Mutating an antibody Fv against an integron gene cassette protein

The target is a bacterial integron gene cassette protein.

Target sequence: MHAVVAPPPVPVGQIKSFGPFGPKYEVGHALRQLEDGDWMIEVTMVETGEKAEYRWTHLTDDPVAH

Starting Fv, numbered sequentially along each chain: VH: EVQLVESGGGLVQPGGSLRLSCAASGFAFRYAWMNWVRQAPGKGLEWVGQIKDKKKSYTTHYAESVKGRFTISRDDSKNSLYLQMNSLKTEDTAVYYCARQFPKIISSFYWGQGTTVTVSS VL: DIVMTQTPLSLSVTPGQPASISCKSSQSVLRDDGYDRLNWVLQKPGQSPQRLIYEVSIRDSGVPDRFSGSGSGTDFTLKISRVEAEDVGVYYCMQDKELLTFGQGTKLEIK

Modelled complex:
Amino acid sequence: MHAVVAPPPVPVGQIKSFGPFGPKYEVGHALRQLEDGDWMIEVTMVETGEKAEYRWTHLTDDPVAH
Amino acid sequence: EVQLVESGGGLVQPGGSLRLSCAASGFAFRYAWMNWVRQAPGKGLEWVGQIKDKKKSYTTHYAESVKGRFTISRDDSKNSLYLQMNSLKTEDTAVYYCARQFPKIISSFYWGQGTTVTVSS
Amino acid sequence: DIVMTQTPLSLSVTPGQPASISCKSSQSVLRDDGYDRLNWVLQKPGQSPQRLIYEVSIRDSGVPDRFSGSGSGTDFTLKISRVEAEDVGVYYCMQDKELLTFGQGTKLEIK
């Protein structure tokens, strides 16, 4: 059985920061589910355009940036 | 594109000094914790030291084998990391790498290509 | 300091056969959010080290799924289900919970 697991409700396009005073990133799309049930989300560093992978559970803990 | 380029390696006699540089581009250097890692010929990887970002007051830490002889510094306006090596010993002979670490971004670890230091009579 | 100990230090493997490398840490590498800061790094001959696996079991981009990591607490394992010629090099475990420390390395060779 190959059930397609729906990705979490990722706020694509939202700007967040890595903690209250960390660098800003733009939230991208979910990439893949991890074995522990979490998700890897693509994020793009606002300042430089560098792309990285970031856990959904960490992303949800980060503040929205202004 | 992310780049880390080490330079300043060369041949130096025991007791001498050498200053290594690491030029960073393509990422927000001022937020990164930066590390020096070395590899002696035919040996494994050895962590040398770390300098944190401005939020952590540029705090430095060193491996016991280099403490008191090596000093790490950074210049965020030049996106540059430095390693001042004094009182060099033959056991300091190695390829020296700079490595980027972002404390919250687990998948962001990145290595330079290395610069070779040879300490020999 | 957190000391990382690898076994074995050398492996010689026939292509297509599995390989397994053990890494033990002298103390926990678990961070406050419940995830172990345990990484596996490969240095191919003549190249800079490249990370394969982070957070015990997450493969970096482009790493084949024949590489898998597992473990918890202080005991961790890297497995290669079917060794290929391109897998030769030295494998290091590395913790980045508190500063950085590396295992001694495990040299993988083809028989």

All structures and binding changes here are computed predictions rather than laboratory measurements.

The mutant with heavy-chain R30K should bind less avidly than the starting design, which stays the baseline. In CDR-H1, R30 forms a salt bridge with target E47, whereas lysine only grazes that residue. Both are positive, so the difference may lie in arginine's longer reach and its broad, hydrogen-bonding tip.

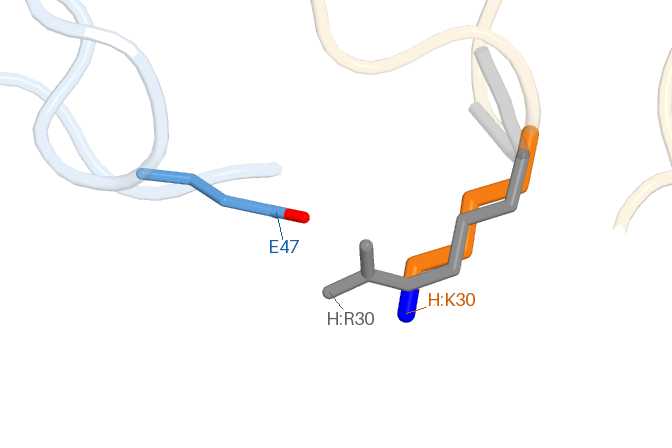
Heavy-chain R30K beside target E47, with the old side chain in gray, the new one in orange and the target in blue. Dashes in these pictures mark polar contacts in a single prediction; the discussion ignores those that don't recur across predictions.

Versus the baseline, heavy-chain A28L is probably the stronger binder. The small CDR-H1 alanine just brushes target E47 and T48, while leucine rests against both and against target P23. Light-chain Y54 also gains a hydrogen bond to target E53. The larger nonpolar side chain likely fills space that alanine leaves empty. This mutant becomes the baseline.

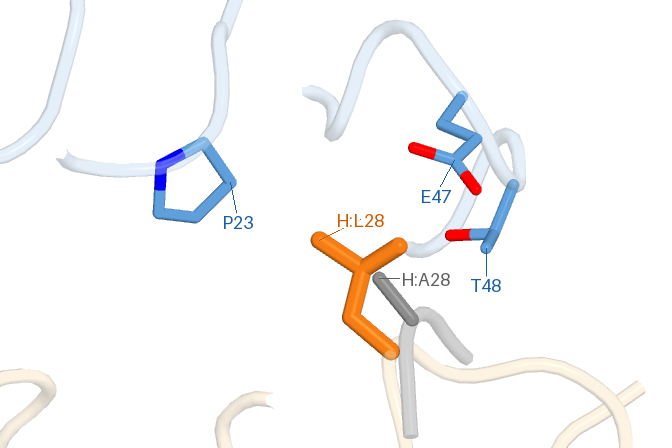
Heavy-chain A28L with target P23, E47 and T48.

For light-chain I58V, the prediction is unchanged binding. Isoleucine and valine at this CDR-L2 position both sit against target L34, suggesting that the hydrophobic contact can spare a carbon. The baseline keeps I58.

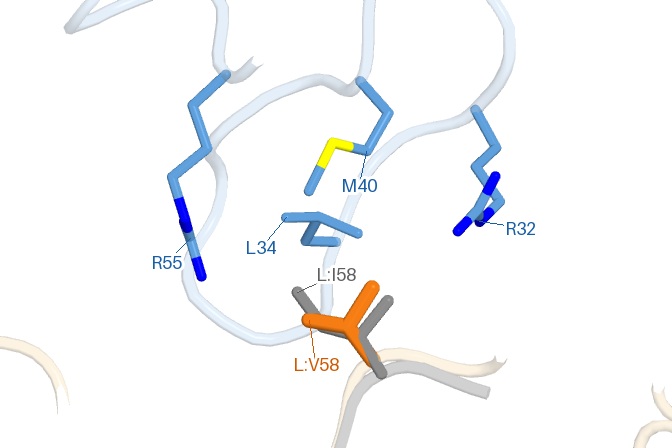
Light-chain I58V with target R32, L34, M40 and R55.

Heavy-chain R100K, in CDR-H3, is predicted to weaken binding greatly and is dropped. Arginine makes a salt bridge with target E50, but so does lysine, leaving the loss unexplained by the contacts. Preserving a charge pair does not guarantee that a mutation is harmless.

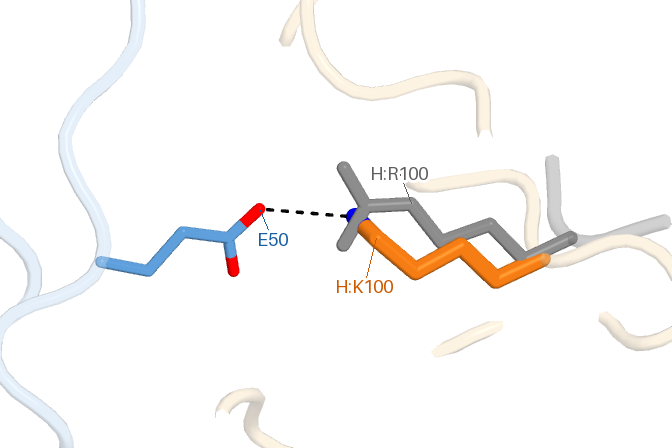
Heavy-chain R100K with target E50.

Computationally, the mutant carrying heavy-chain S107L compares unfavorably with the baseline. This CDR-H3 serine hydrogen-bonds to the backbone of target E53. Leucine gives up that bond and leans on target A52 instead. The nonpolar contact seems a poor trade for a well-placed polar one, so serine stays.

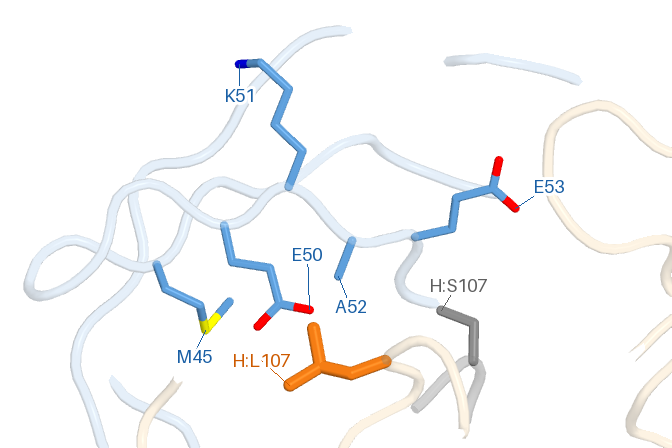
Heavy-chain S107L with target M45, E50, K51, A52 and E53.

With heavy-chain R100H, the Fv should bind about as avidly as the baseline. The salt bridge to target E50 disappears, and histidine has no lasting contact with the target. However, heavy-chain S108 now hydrogen-bonds to E50, and heavy-chain K104 and S107 settle against target F18 and E53, respectively, although light-chain Y54 loses its bond to E53. The new contacts may offset the losses. The baseline retains arginine.

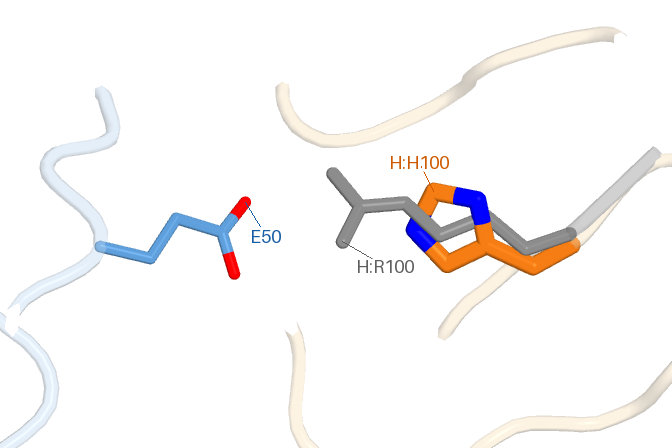
Heavy-chain R100H with target E50.

The light-chain Y35K mutant is probably about as good a binder as the baseline. In CDR-L1, tyrosine hydrogen-bonds to target R55 and lies against both R55 and H58. Lysine still contacts R55 and adds a salt bridge to target D36, but it also brings a positive charge close to that arginine. Light-chain Y54 again loses its bond to target E53. Gains and costs appear to cancel, and the mutation is not kept.

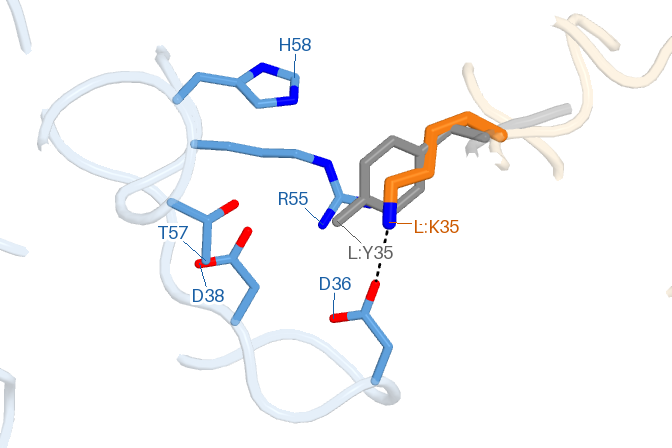
Light-chain Y35K with target D36, D38, R55, T57 and H58.

For heavy-chain R30N, the prediction is weaker binding, so the baseline stands. Short, neutral asparagine loses the salt bridge to target E47 and finds no consistent partner. Together with the lysine mutant, this suggests that the position needs both charge and reach.

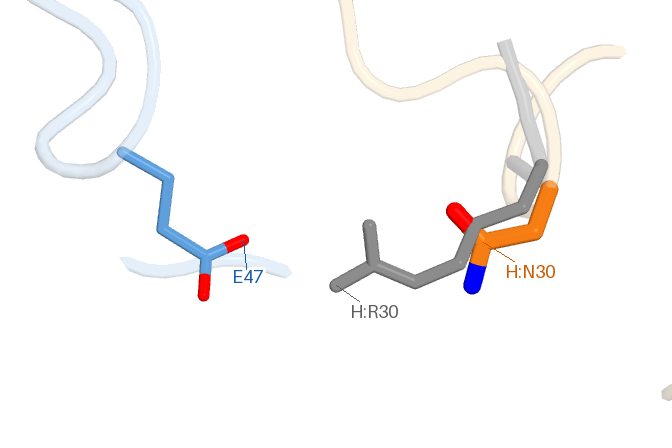
Heavy-chain R30N with target E47.

Heavy-chain I105A is expected to weaken binding. Isoleucine in CDR-H3 presses against target F18, a hydrophobic contact that alanine cannot sustain. Nearby, heavy-chain K104 picks up F18 and a salt bridge to target D62, and heavy-chain I106 meets target Y54. Meanwhile, light-chain Y35 and Y54 lose their hydrogen bonds to target R55 and E53. The rearrangement apparently falls short of replacing the isoleucine, which is retained.

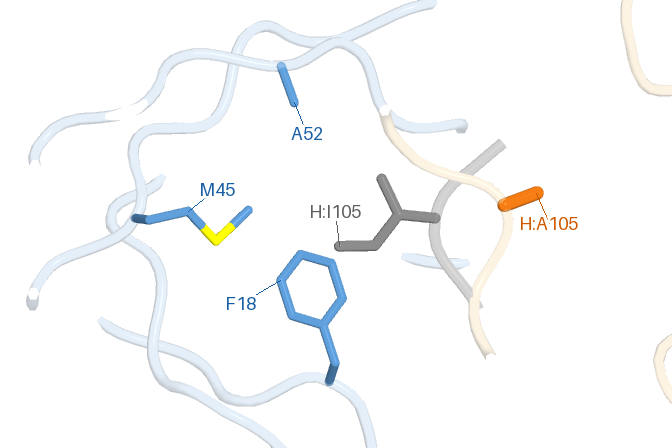
Heavy-chain I105A with target F18, M45 and A52.

As modelled, light-chain Y54N binds comparably to the baseline. This framework tyrosine touches target M40 and hydrogen-bonds to target E53, and asparagine maintains neither interaction. Both therefore look dispensable, which also suggests that this hydrogen bond is not the main benefit of heavy-chain A28L. The baseline is unchanged.

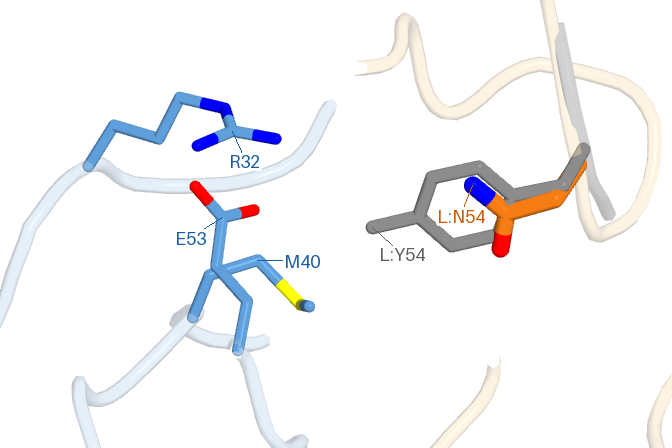
Light-chain Y54N with target R32, M40 and E53.

The mutant with heavy-chain F102I should bind far less avidly than the baseline and is discarded. This CDR-H3 phenylalanine only skims target E50, and isoleucine makes no persistent contact. So small a difference does not explain the drop, though the ring may help support the loop's shape.

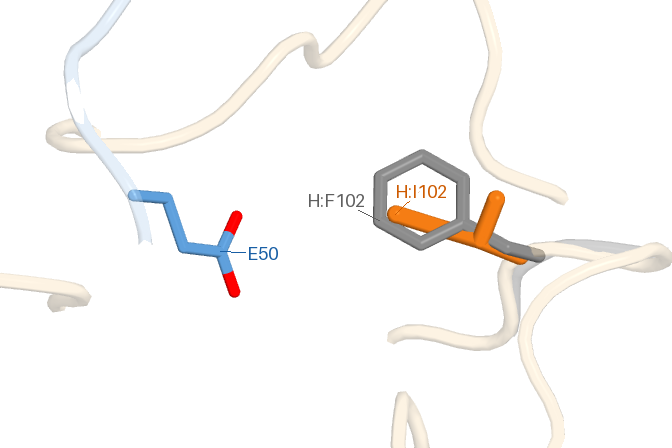
Heavy-chain F102I with target E50.

Versus the baseline, heavy-chain F27A is probably the weaker binder. The CDR-H1 phenylalanine lightly touches target T48 and E50, while alanine grazes only T48. Heavy-chain L28 slips off target E47, and light-chain Y35 and Y54 lose their hydrogen bonds, although heavy-chain K104 and S107 gain contact with target F18 and E53. These scattered shifts suggest that the ring helps position other residues. F27 stays.

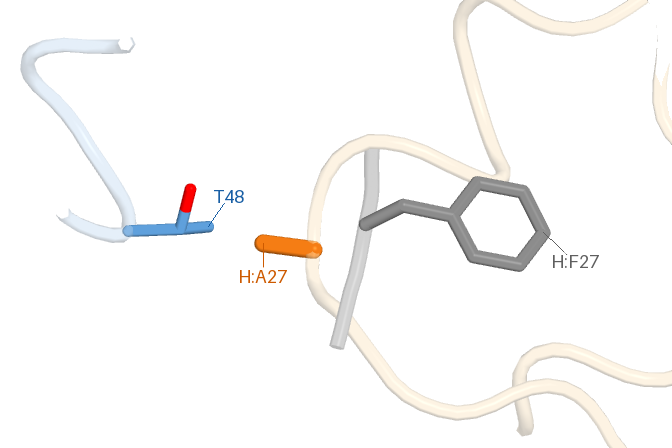
Heavy-chain F27A with target T48, with the old binder overlaid on the new pose.

For heavy-chain R100L, the prediction is much weaker binding, and the mutation is rejected. Leucine cannot form arginine's salt bridge to target E50, but the mutant's placement on the target is too uncertain to interpret its contacts. Since histidine is tolerated here and lysine is not, a flat, polar group may matter more than charge alone.

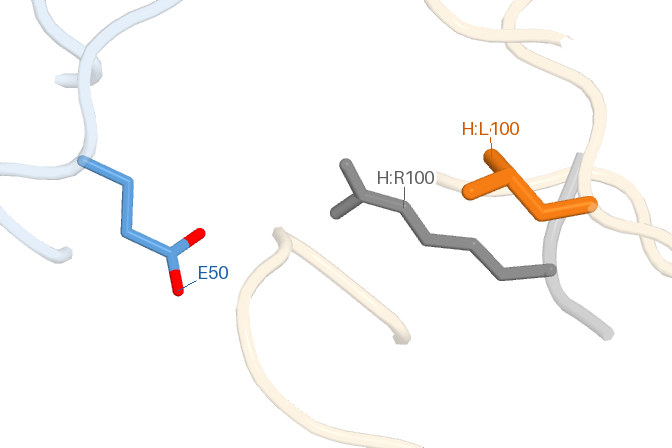
Heavy-chain R100L with target E50.

Heavy-chain F27Y is predicted to weaken binding sharply and is set aside. Tyrosine makes the same glancing contacts with target T48 and E50 as phenylalanine, and heavy-chain K104 and S107 even gain contact with target F18 and E53. None of this accounts for the loss. Perhaps the added hydroxyl fits poorly within the antibody itself.

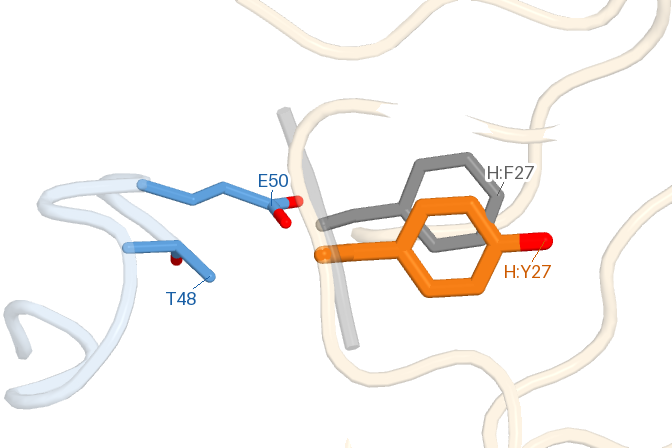
Heavy-chain F27Y with target T48 and E50.

Computationally, heavy-chain F27Q compares very unfavorably with the baseline. Glutamine sits more firmly against target T48 than phenylalanine does, but no longer reaches E50. Heavy-chain S107 gains contact with target E53, and light-chain R59 forms a salt bridge with target E35. Against that, heavy-chain L28 leaves target E47, and light-chain Y35 and Y54 lose their hydrogen bonds. Alanine, tyrosine and glutamine all fall short, suggesting a need for a large, wholly nonpolar side chain, and phenylalanine remains.

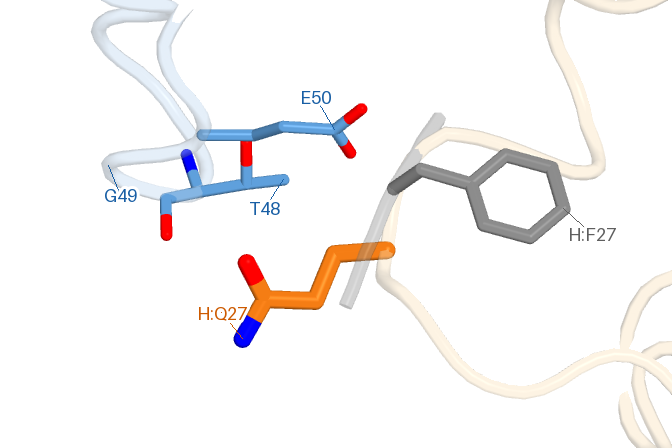
Heavy-chain F27Q with target T48, G49 and E50.

With heavy-chain I106P, the Fv should bind more avidly than the baseline. Neither residue at this CDR-H3 position holds a contact with the target. Around it, heavy-chain K104 and S107 come to rest on target F18 and E53. Light-chain D33 gains a hydrogen bond to target H58, while light-chain Y35 loses its bond to target R55. Proline restricts the backbone and may favor a loop shape that suits the target. The K104 and S107 contacts also appear in mutants predicted to be weaker, so they cannot be the whole explanation. This mutant becomes the baseline.

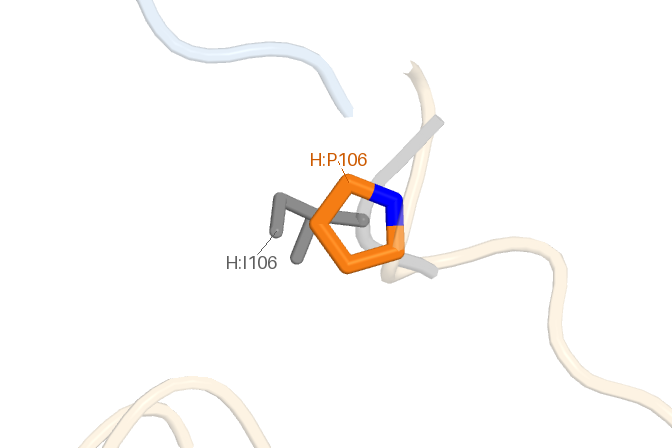
Heavy-chain I106P, with no target residue near enough to be drawn.

The best design overall combines heavy-chain A28L and I106P. It has a confidently modelled interface and is predicted to bind far better than the starting Fv.

Final Fv: VH: EVQLVESGGGLVQPGGSLRLSCAASGFLFRYAWMNWVRQAPGKGLEWVGQIKDKKKSYTTHYAESVKGRFTISRDDSKNSLYLQMNSLKTEDTAVYYCARQFPKIPSSFYWGQGTTVTVSS VL: DIVMTQTPLSLSVTPGQPASISCKSSQSVLRDDGYDRLNWVLQKPGQSPQRLIYEVSIRDSGVPDRFSGSGSGTDFTLKISRVEAEDVGVYYCMQDKELLTFGQGTKLEIK

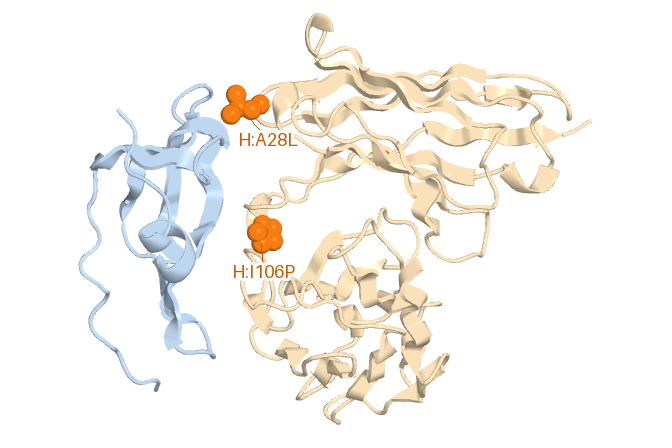
The final complex, with the target in pale blue, the Fv in pale orange and the mutated side chains as orange spheres.

Against this target, the predictions favor a CDR-H1 with leucine at heavy-chain 28 to cover target P23, E47 and T48, and arginine at heavy-chain 30 to pair with E47. In CDR-H3, they favor arginine at heavy-chain 100 opposite target E50, though histidine is tolerated. They also favor a bulky hydrophobic residue at heavy-chain 105 against target F18, proline at 106, and a small hydrogen-bonding serine at 107 for the backbone of target E53.

On the light chain, D33, Y35 and E55 engage target R55 and H58, and I58 meets target L34. The predictions allow light-chain Y35K, Y54N and I58V individually. Light-chain D33 and E55 remain untested, as do the contacting heavy-chain residues V2, Y31, K55 and K104.

On the heavy chain, the predictions argue against lysine or asparagine at 30, lysine or leucine at 100, alanine at 105 and leucine at 107. They also favor leaving heavy-chain F27 and F102 in place, however little those rings touch the target.